User: The target is the phosphopantetheine attachment site from Alteromonadales.

Target sequence: MNLEIQLKTILKNVLNQNTNHFTLQSPLLGEYAELDSMGIMSLLMQIESDLKIDINAINLTAETFETFGSLLQNIQFSLSHIDSAA

Starting binder: SSKSKAEEIEEEIEAFEKEQAEAMKILEKLIAKADKEGDDEAKERLRILFAAALSITGELLERKIERILSS

Predicted starting complex, target first:
């Protein structure tokens, strides 16, 4: 399972555009009109559903969504600690 | 170039409120669907996710306003 590829796919669906070129520094929040309240909600729903993450384990702040890298890191952190939260 | 800071802030707030109203209509439909299916867990999850989305986009609005006031 490649989390980076999975997240790019989810973002492709939410942003309605190709995300293959995203890097850790690629901006997200404030960069795309599609990433408004419903876009963020759709993104969170797909993260929870496709990546099997409890959304409560993610730090849900604007900082988390600033870049592709910040979002990926928060998801990776959540996955690495899932056994300790059970 | 003649737009005042107050006018810029009002435009940002209006755009945010319009987007929020559209999002709320969609949320109400999703909650109604979950309610009809008797899925209480889905209803609670939708409320939590929407609250999080509002908090995040609210922070973005605050940053935009601060930028305007500081310019």
């Amino acid at each position: 399972m490649n989390l980076e590829i999975q997240l790019k796919t989810i973002l492709k669906n939410v942003l309605n555009q190709n995300t293959n070129h995203f890097t850790l520094q690629s901006p997200l929040l404030g960069e795309y009109a599609e990433l408004d309240s419903m876009g963020i909600m759709s993104l969170l729903m797909q993260i929870e559903s496709d990546l099997k993450i409890d959304i409560n384990a993610i730090n849900l702040t604007a900082e988390t969504f600033e870049t592709f890298g910040s979002l990926l890191q928060n998801i990776q952190f959540s996955l690495s600690h899932i056994d300790s939260a059970a | 170039s003649s737009k005042s800071k107050a006018e810029e802030i009002e435009e940002e707030i209006e755009a945010f409120e319009k987007e929020q109203a559209e999002a709320m209509k969609i949320l109400e439909k999703l909650i109604a669907k979950a309610d009809k299916e008797g899925d209480d867990e889905a209803k609670e999850r939708l409320r939590i996710l929407f609250a999080a989305a509002l908090s995040i986009t609210g922070e973005l609005l605050e940053r935009k306003i601060e930028r305007i006031l500081s310019s």

Reply: All structures and outcomes here are computed predictions, not measurements.

User: What does A23S/L49H/L54Y do to the binder?

Reply: Originally, Ala23 touches target Met38, Leu49 lies against target Met41, Leu44, Met45 and Ile55, and Leu54 grazes target Ser37. The variant is predicted to bind better and becomes the incumbent, the best design so far. His49 loses target Met41 but hydrogen-bonds to target Glu48, while Ser23 and Tyr54 keep the old contacts. Pairing with an acid beside a hydrophobic patch may help, though no single change is isolated.

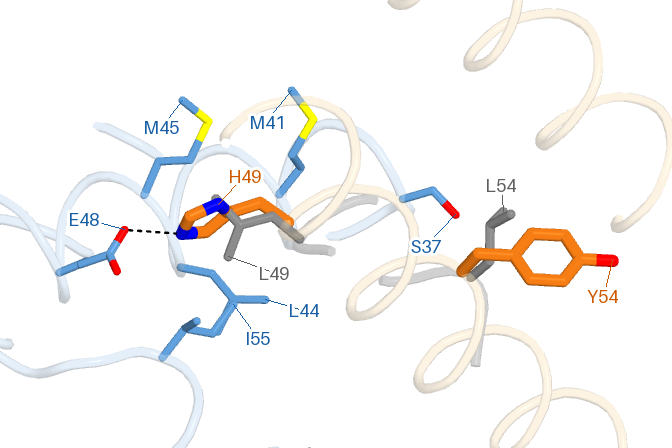
L49H/L54Y, with old side chains gray, new ones orange, and target residues including Ser37, Leu44 and Glu48 blue. Each close-up shows one of several predicted models, with close polar atoms joined by dashes; the text goes by what most predictions agree on, which may be fewer bonds.

User: How about H49K/F50H on top of that?

Reply: His49 bonds to target Glu48, and Phe50 covers target Ser37, Met38 and Met41. Computed binding is about level, so the incumbent stays. Lys49 forms a salt bridge with target Glu48, while His50 retains only target Met41. A gain and a loss may cancel.

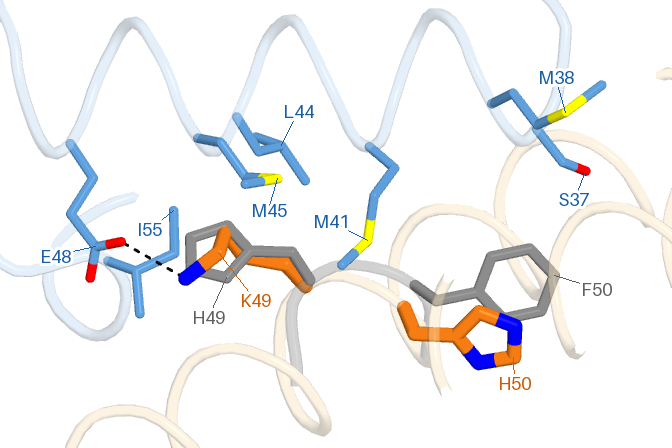
H49K/F50H beside target Met38, Met41 and Glu48.

User: And I26Q/T57I?

Reply: Ile26 rests on target Met38, and Thr57 meets target Asp36 and Ser37, hydrogen-bonding to the serine. This pair is predicted to strengthen binding and is carried forward. Gln26 keeps the methionine contact, and Ile57 trades the hydrogen bond for contact with target Ile40. Extra hydrophobic packing plausibly outweighs the lost bond, though either change could be responsible.

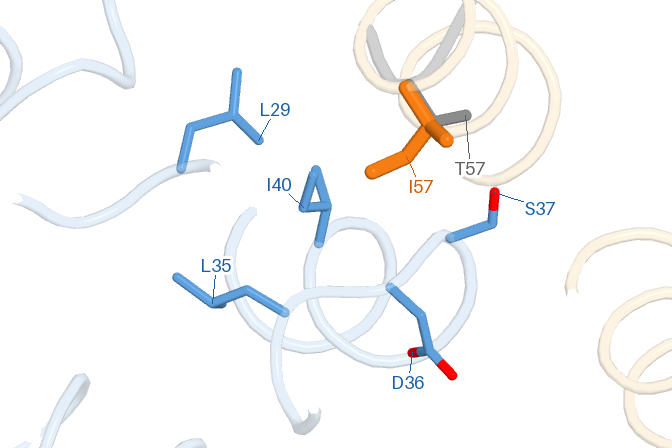
T57I near target Asp36, Ser37 and Ile40.

User: What happens with Q20K/F50M/R63D?

Reply: Gln20 hydrogen-bonds to target Ser37, Phe50 covers target Ser37, Met38 and Met41, and Arg63 forms a salt bridge with target Glu66. Computed binding goes down, and the variant is dropped. Met50 keeps the ring's partners, but Lys20 and Asp63 make no lasting contact. Losing two polar links, and placing an acid near a glutamate, may explain it.

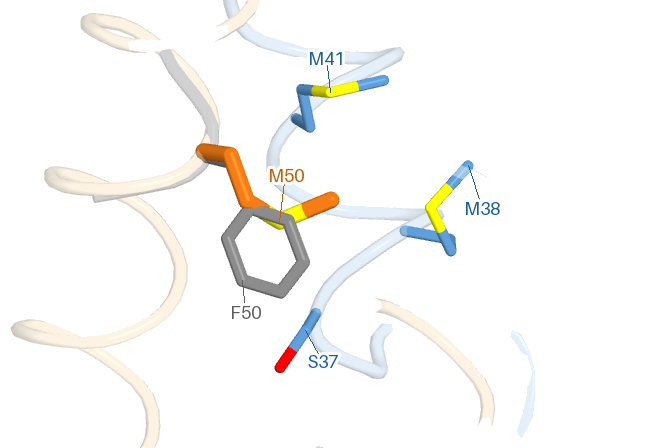
F50M against target Ser37, Met38 and Met41.

User: What about L27F/F50I?

Reply: Leu27 only brushes target Met38 and Met41, both covered by binder Phe50. The variant is expected to be a weaker binder than the incumbent. Phe27 now covers those methionines and target Ser37, while Ile50 hardly reaches target Met41. Apparently a ring supplied from the first helix does not replace one on the second.

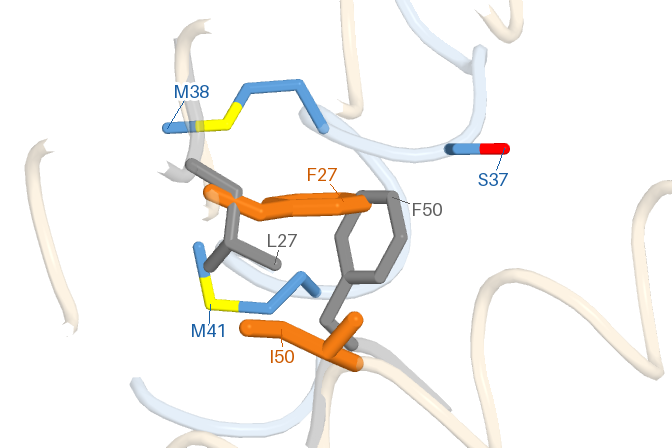
L27F/F50I around target Ser37, Met38 and Met41.

User: How does Q26E/R67A fare?

Reply: Gln26 touches target Met38, and Arg67 has no stable partner on the target. Predicted binding is essentially unchanged, and neither change is kept. Glu26 holds the same contact and Ala67 makes none, suggesting that charge matters little at these positions.

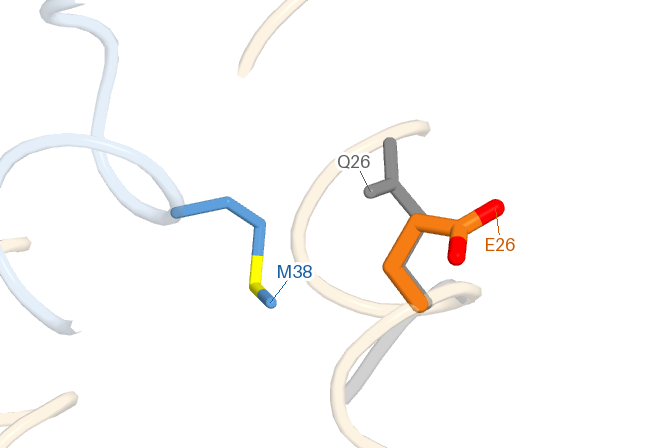
Q26E next to target Met38.

User: And F50Y/R63H?

Reply: Phe50 sits on target Ser37, Met38 and Met41, and Arg63 on target Ala62 and Glu66. The variant ranks alongside the incumbent, which stays. Tyr50 preserves the ring's contacts, while His63 loses the salt bridge and just skims the alanine. That bridge therefore looks dispensable.

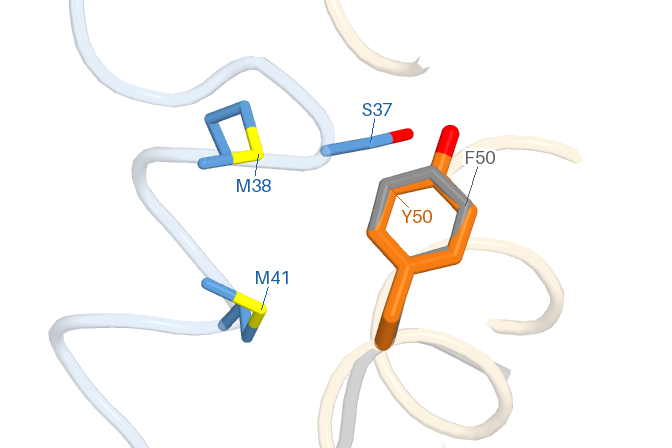
F50Y with target Ser37, Met38 and Met41.

User: What does Q26D/Y54M do?

Reply: Gln26 leans on target Met38, and Tyr54 scarcely meets target Ser37. Computed binding holds steady, leaving the incumbent in place. Asp26 and Met54 reproduce those contacts, so neither position seems to need its particular side chain.

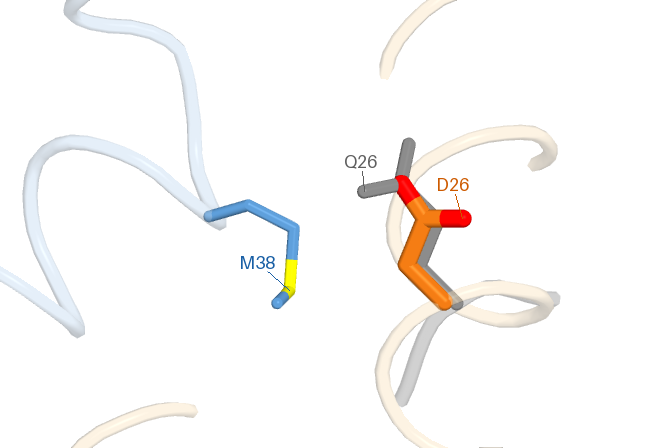
Q26D beside target Met38.

User: How about L27V/I56T?

Reply: Leu27 grazes target Met38 and Met41, while Ile56 nestles among target Leu29, Ile40, Leu60, Thr61 and Phe65. The pair is predicted to weaken binding and is discarded. Val27 touches target Met41, but Thr56 loses target Leu60 and Thr61. A smaller, polar side chain probably suits this largely hydrophobic pocket poorly.

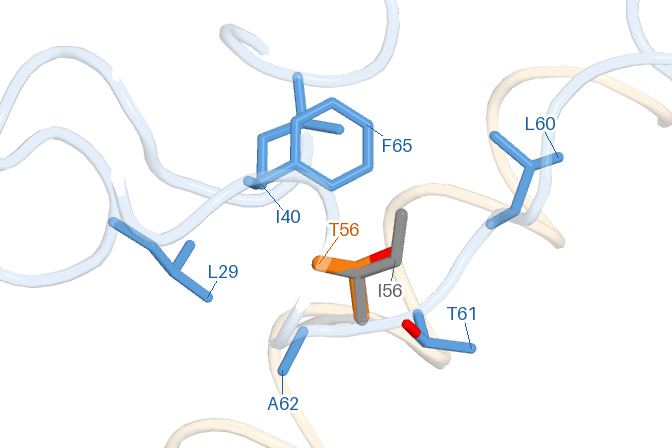
I56T among target Leu29, Ile40, Leu60, Thr61 and Phe65.

User: What comes of E19S/L46Y?

Reply: Glu19 lies against target Asp36, acid beside acid, and Leu46 touches target Met41 and Met45. Computed binding goes up, making this the incumbent. Ser19 has only a faint contact with the aspartate, and Tyr46 keeps just target Met45. Relief of charge repulsion is a likely reason, although the tyrosine's share cannot be separated.

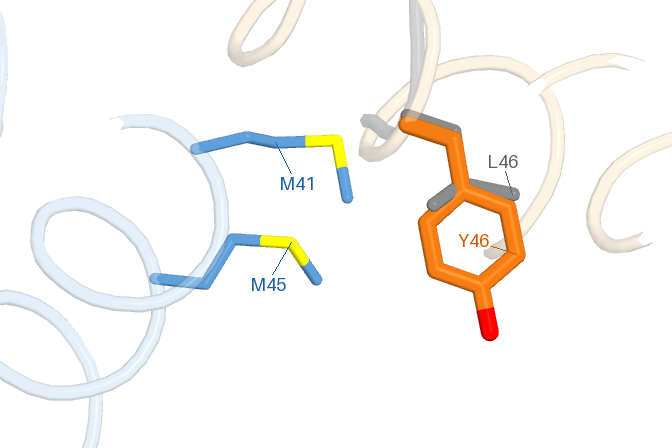
L46Y near target Met41 and Met45.

User: And S23N/K33E?

Reply: Ser23 lightly touches target Asp36, Ser37 and Met38, and Lys33 makes no lasting contact. The variant is predicted to bind about equally well and is not kept. Asn23 hydrogen-bonds to target Asp36 and the backbone of target Ser37, while Glu33 stays unengaged. The new bonds may only repay the cost of displacing water.

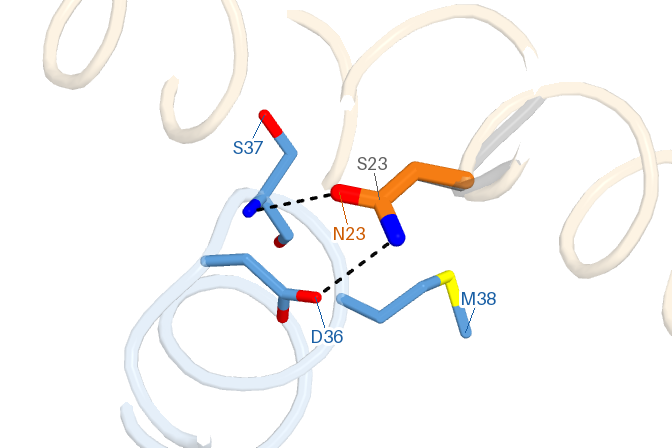
S23N beside target Asp36, Ser37 and Met38.

User: What about Q26E/K33Q/F50Y?

Reply: Gln26 meets target Met38, Lys33 has no steady partner, and Phe50 covers target Ser37, Met38 and Met41. Computed binding hardly moves, so the incumbent remains. The replacements leave those contacts as they are, again suggesting that position 50 accepts a hydroxyl on its ring.

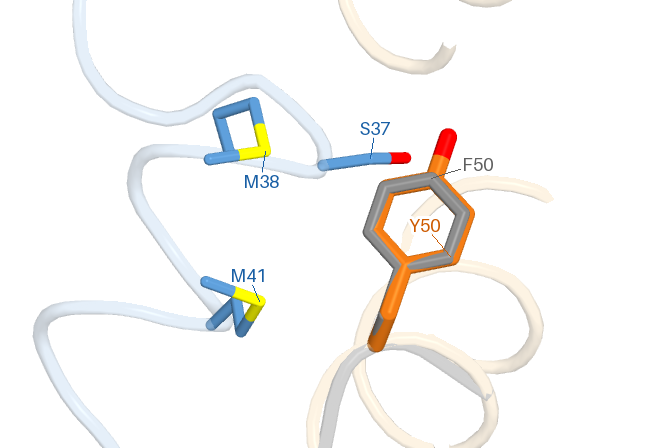
F50Y facing target Ser37, Met38 and Met41.

User: How does Y54W/L60I compare?

Reply: Tyr54 skims target Ser37, and binder Leu60 rests on target Leu29 and Gly30. This variant is predicted to bind far worse and is dropped. Trp54 remains marginal, Ile60 loses target Gly30, and binder Ile56 loses target Leu29. Branching nearer the backbone may disturb the packing here, though the bulky tryptophan could also contribute.

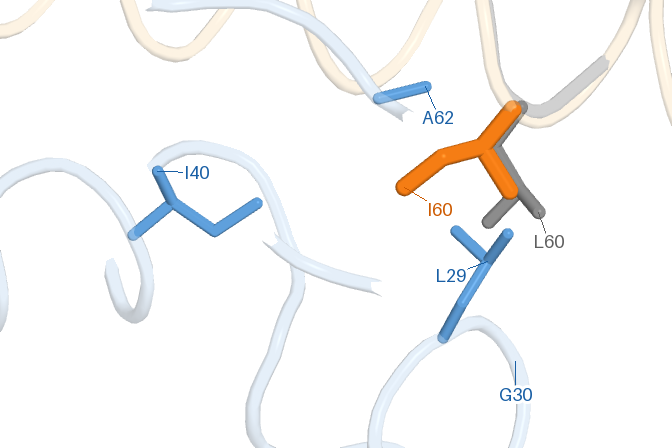
L60I near target Leu29 and Gly30.

User: What happens with H49M/F50N/A53L?

Reply: His49 bonds to target Glu48, Phe50 covers target Ser37, Met38 and Met41, and Ala53 fits against target Ser37, Ile40 and Met41. Computed binding goes down sharply, so the incumbent stands. Met49 packs more widely but lacks the hydrogen bond, Asn50 disengages, and Leu53 loses target Ser37. The missing ring, the missing bond and crowding at position 53 are all plausible causes.

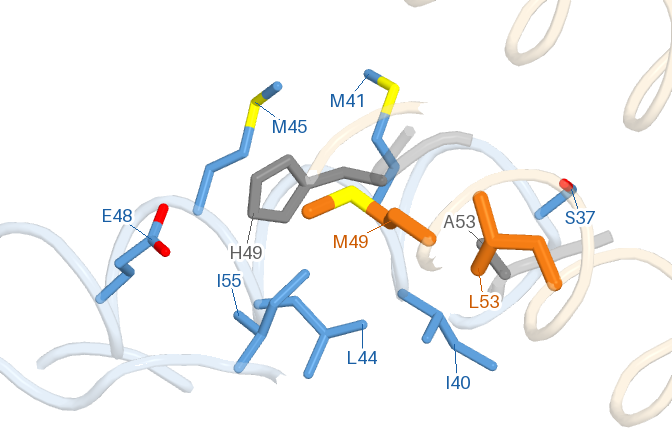
H49M/A53L with target Ile40, Met41, Leu44 and Glu48.

User: And L27Y/A53I/L60P?

Reply: Leu27 brushes target Met38 and Met41, Ala53 meets target Ser37, Ile40 and Met41, and binder Leu60 touches target Leu29 and Gly30. The variant ranks far lower than the incumbent. Tyr27 contacts target Met41, Ile53 adds target Leu44, and Pro60 keeps both partners, but binder Glu59 loses its hydrogen bond to the backbone of target Ala62. Proline may distort the second helix, and isoleucine may wedge it away from the target.

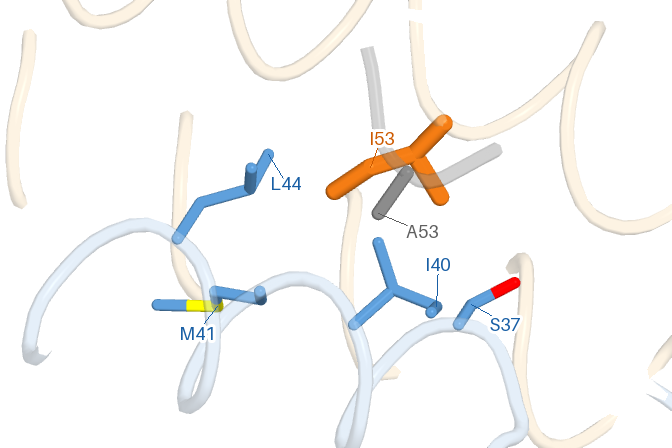
A53I against target Ser37, Ile40, Met41 and Leu44.

User: What does I56L/I57V do?

Reply: In this incumbent, Ile56 contacts target Leu29, Leu60, Thr61 and Phe65, and Ile57 contacts target Asp36 and Ser37. The result is expected to be a weaker binder and is set aside. Leu56 retains only target Thr61 and Phe65, while Val57 keeps both partners. Since leucine and isoleucine are equal in size, shape probably matters in this pocket.

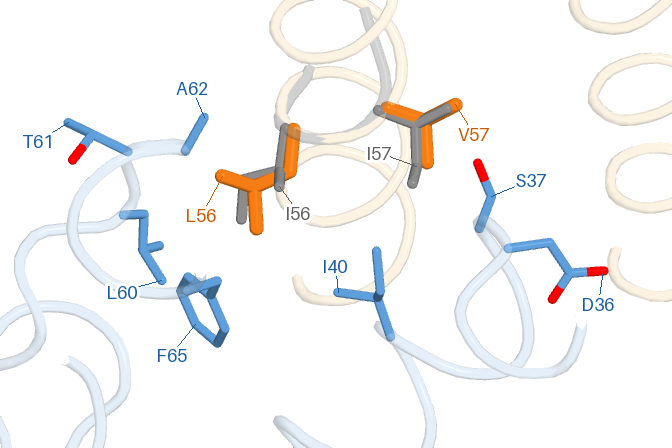
I56L/I57V among target Asp36, Ser37, Leu60, Thr61 and Phe65.

User: How about S19Q/R45W/Y46R?

Reply: Ser19 grazes target Asp36, Arg45 forms a salt bridge with target Glu48, and Tyr46 lies on target Met45. Together the changes are predicted to weaken binding, and none is kept. Gln19 presses on the aspartate, Trp45 touches the glutamate without pairing charges, and Arg46 scarcely reaches target Met41 and Met45. The lost bridge and looser methionine packing are likely costs.

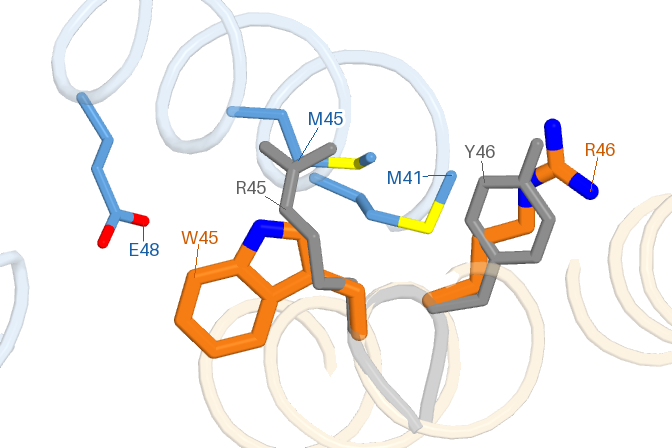
R45W/Y46R near target Met41, Met45 and Glu48.

User: And S19L/H49Q?

Reply: Ser19 brushes target Asp36, while His49 lies on target Leu44 and Met45 and bonds to target Glu48. The variant is predicted to bind worse than the incumbent. Leu19 finds no stable contact, and Gln49 keeps the hydrogen bond but loses target Leu44. The bond alone may be insufficient, though the leucine could share the blame.

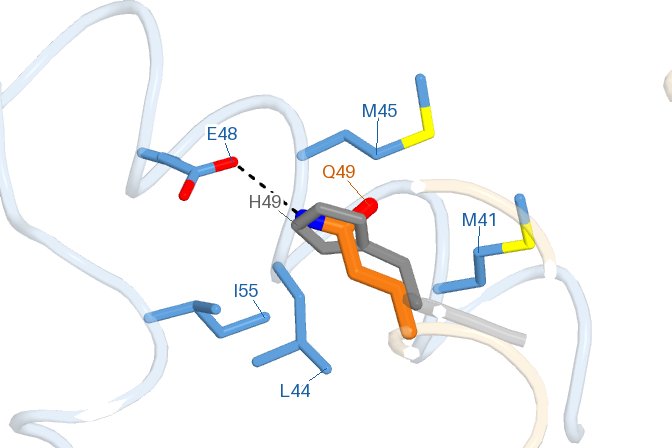
H49Q beside target Leu44, Met45 and Glu48.

User: Which design ranks highest overall?

Reply: The one carrying A23S/L49H/L54Y, I26Q/T57I and E19S/L46Y is predicted to bind far better than the start, with a confidently modelled interface.

Final binder: SSKSKAEEIEEEIEAFEKSQAESMKQLEKLIAKADKEGDDEAKERYRIHFAAAYSIIGELLERKIERILSS

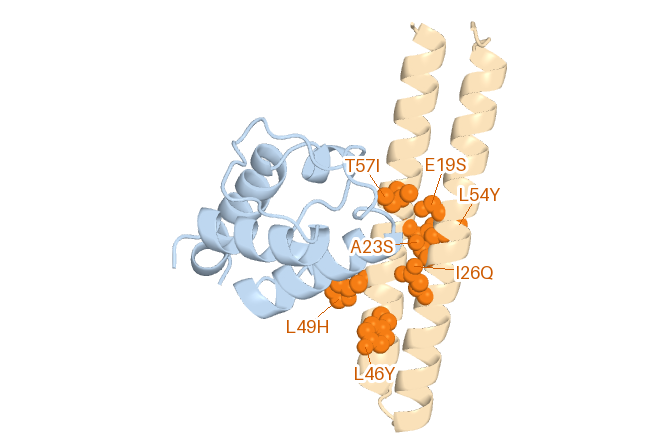
The final complex, with the target pale blue, the binder pale orange, and side chains that differ from the start as orange spheres.

User: What does this target want from a binder?

Reply: The predictions favor an interface carried by the binder's second helix, although the changes come in groups, so each position's role is inferred. Ile56 fills the pocket around target Phe65, binder Leu60 covers target Leu29 and Gly30, and Ile57 and a small Ala53 sit close against target Ser37. Position 50 does best with an aromatic ring, such as phenylalanine or tyrosine, over target Met38 and Met41.

Near target Glu48, the favored side chains are Arg45 and a histidine or lysine at position 49, which combines a polar link with packing against target Leu44 and Met45. Binder Tyr46 also covers that methionine. On the first helix, small, neutral Ser19 suits the spot beside target Asp36, while positions 23 and 26 tolerate different polar residues.

The predictions argue against an acid or a large residue at binder position 19, losing the ring at 50, adding bulk at 53, and replacing Ile56 or Leu60, even with their isomers.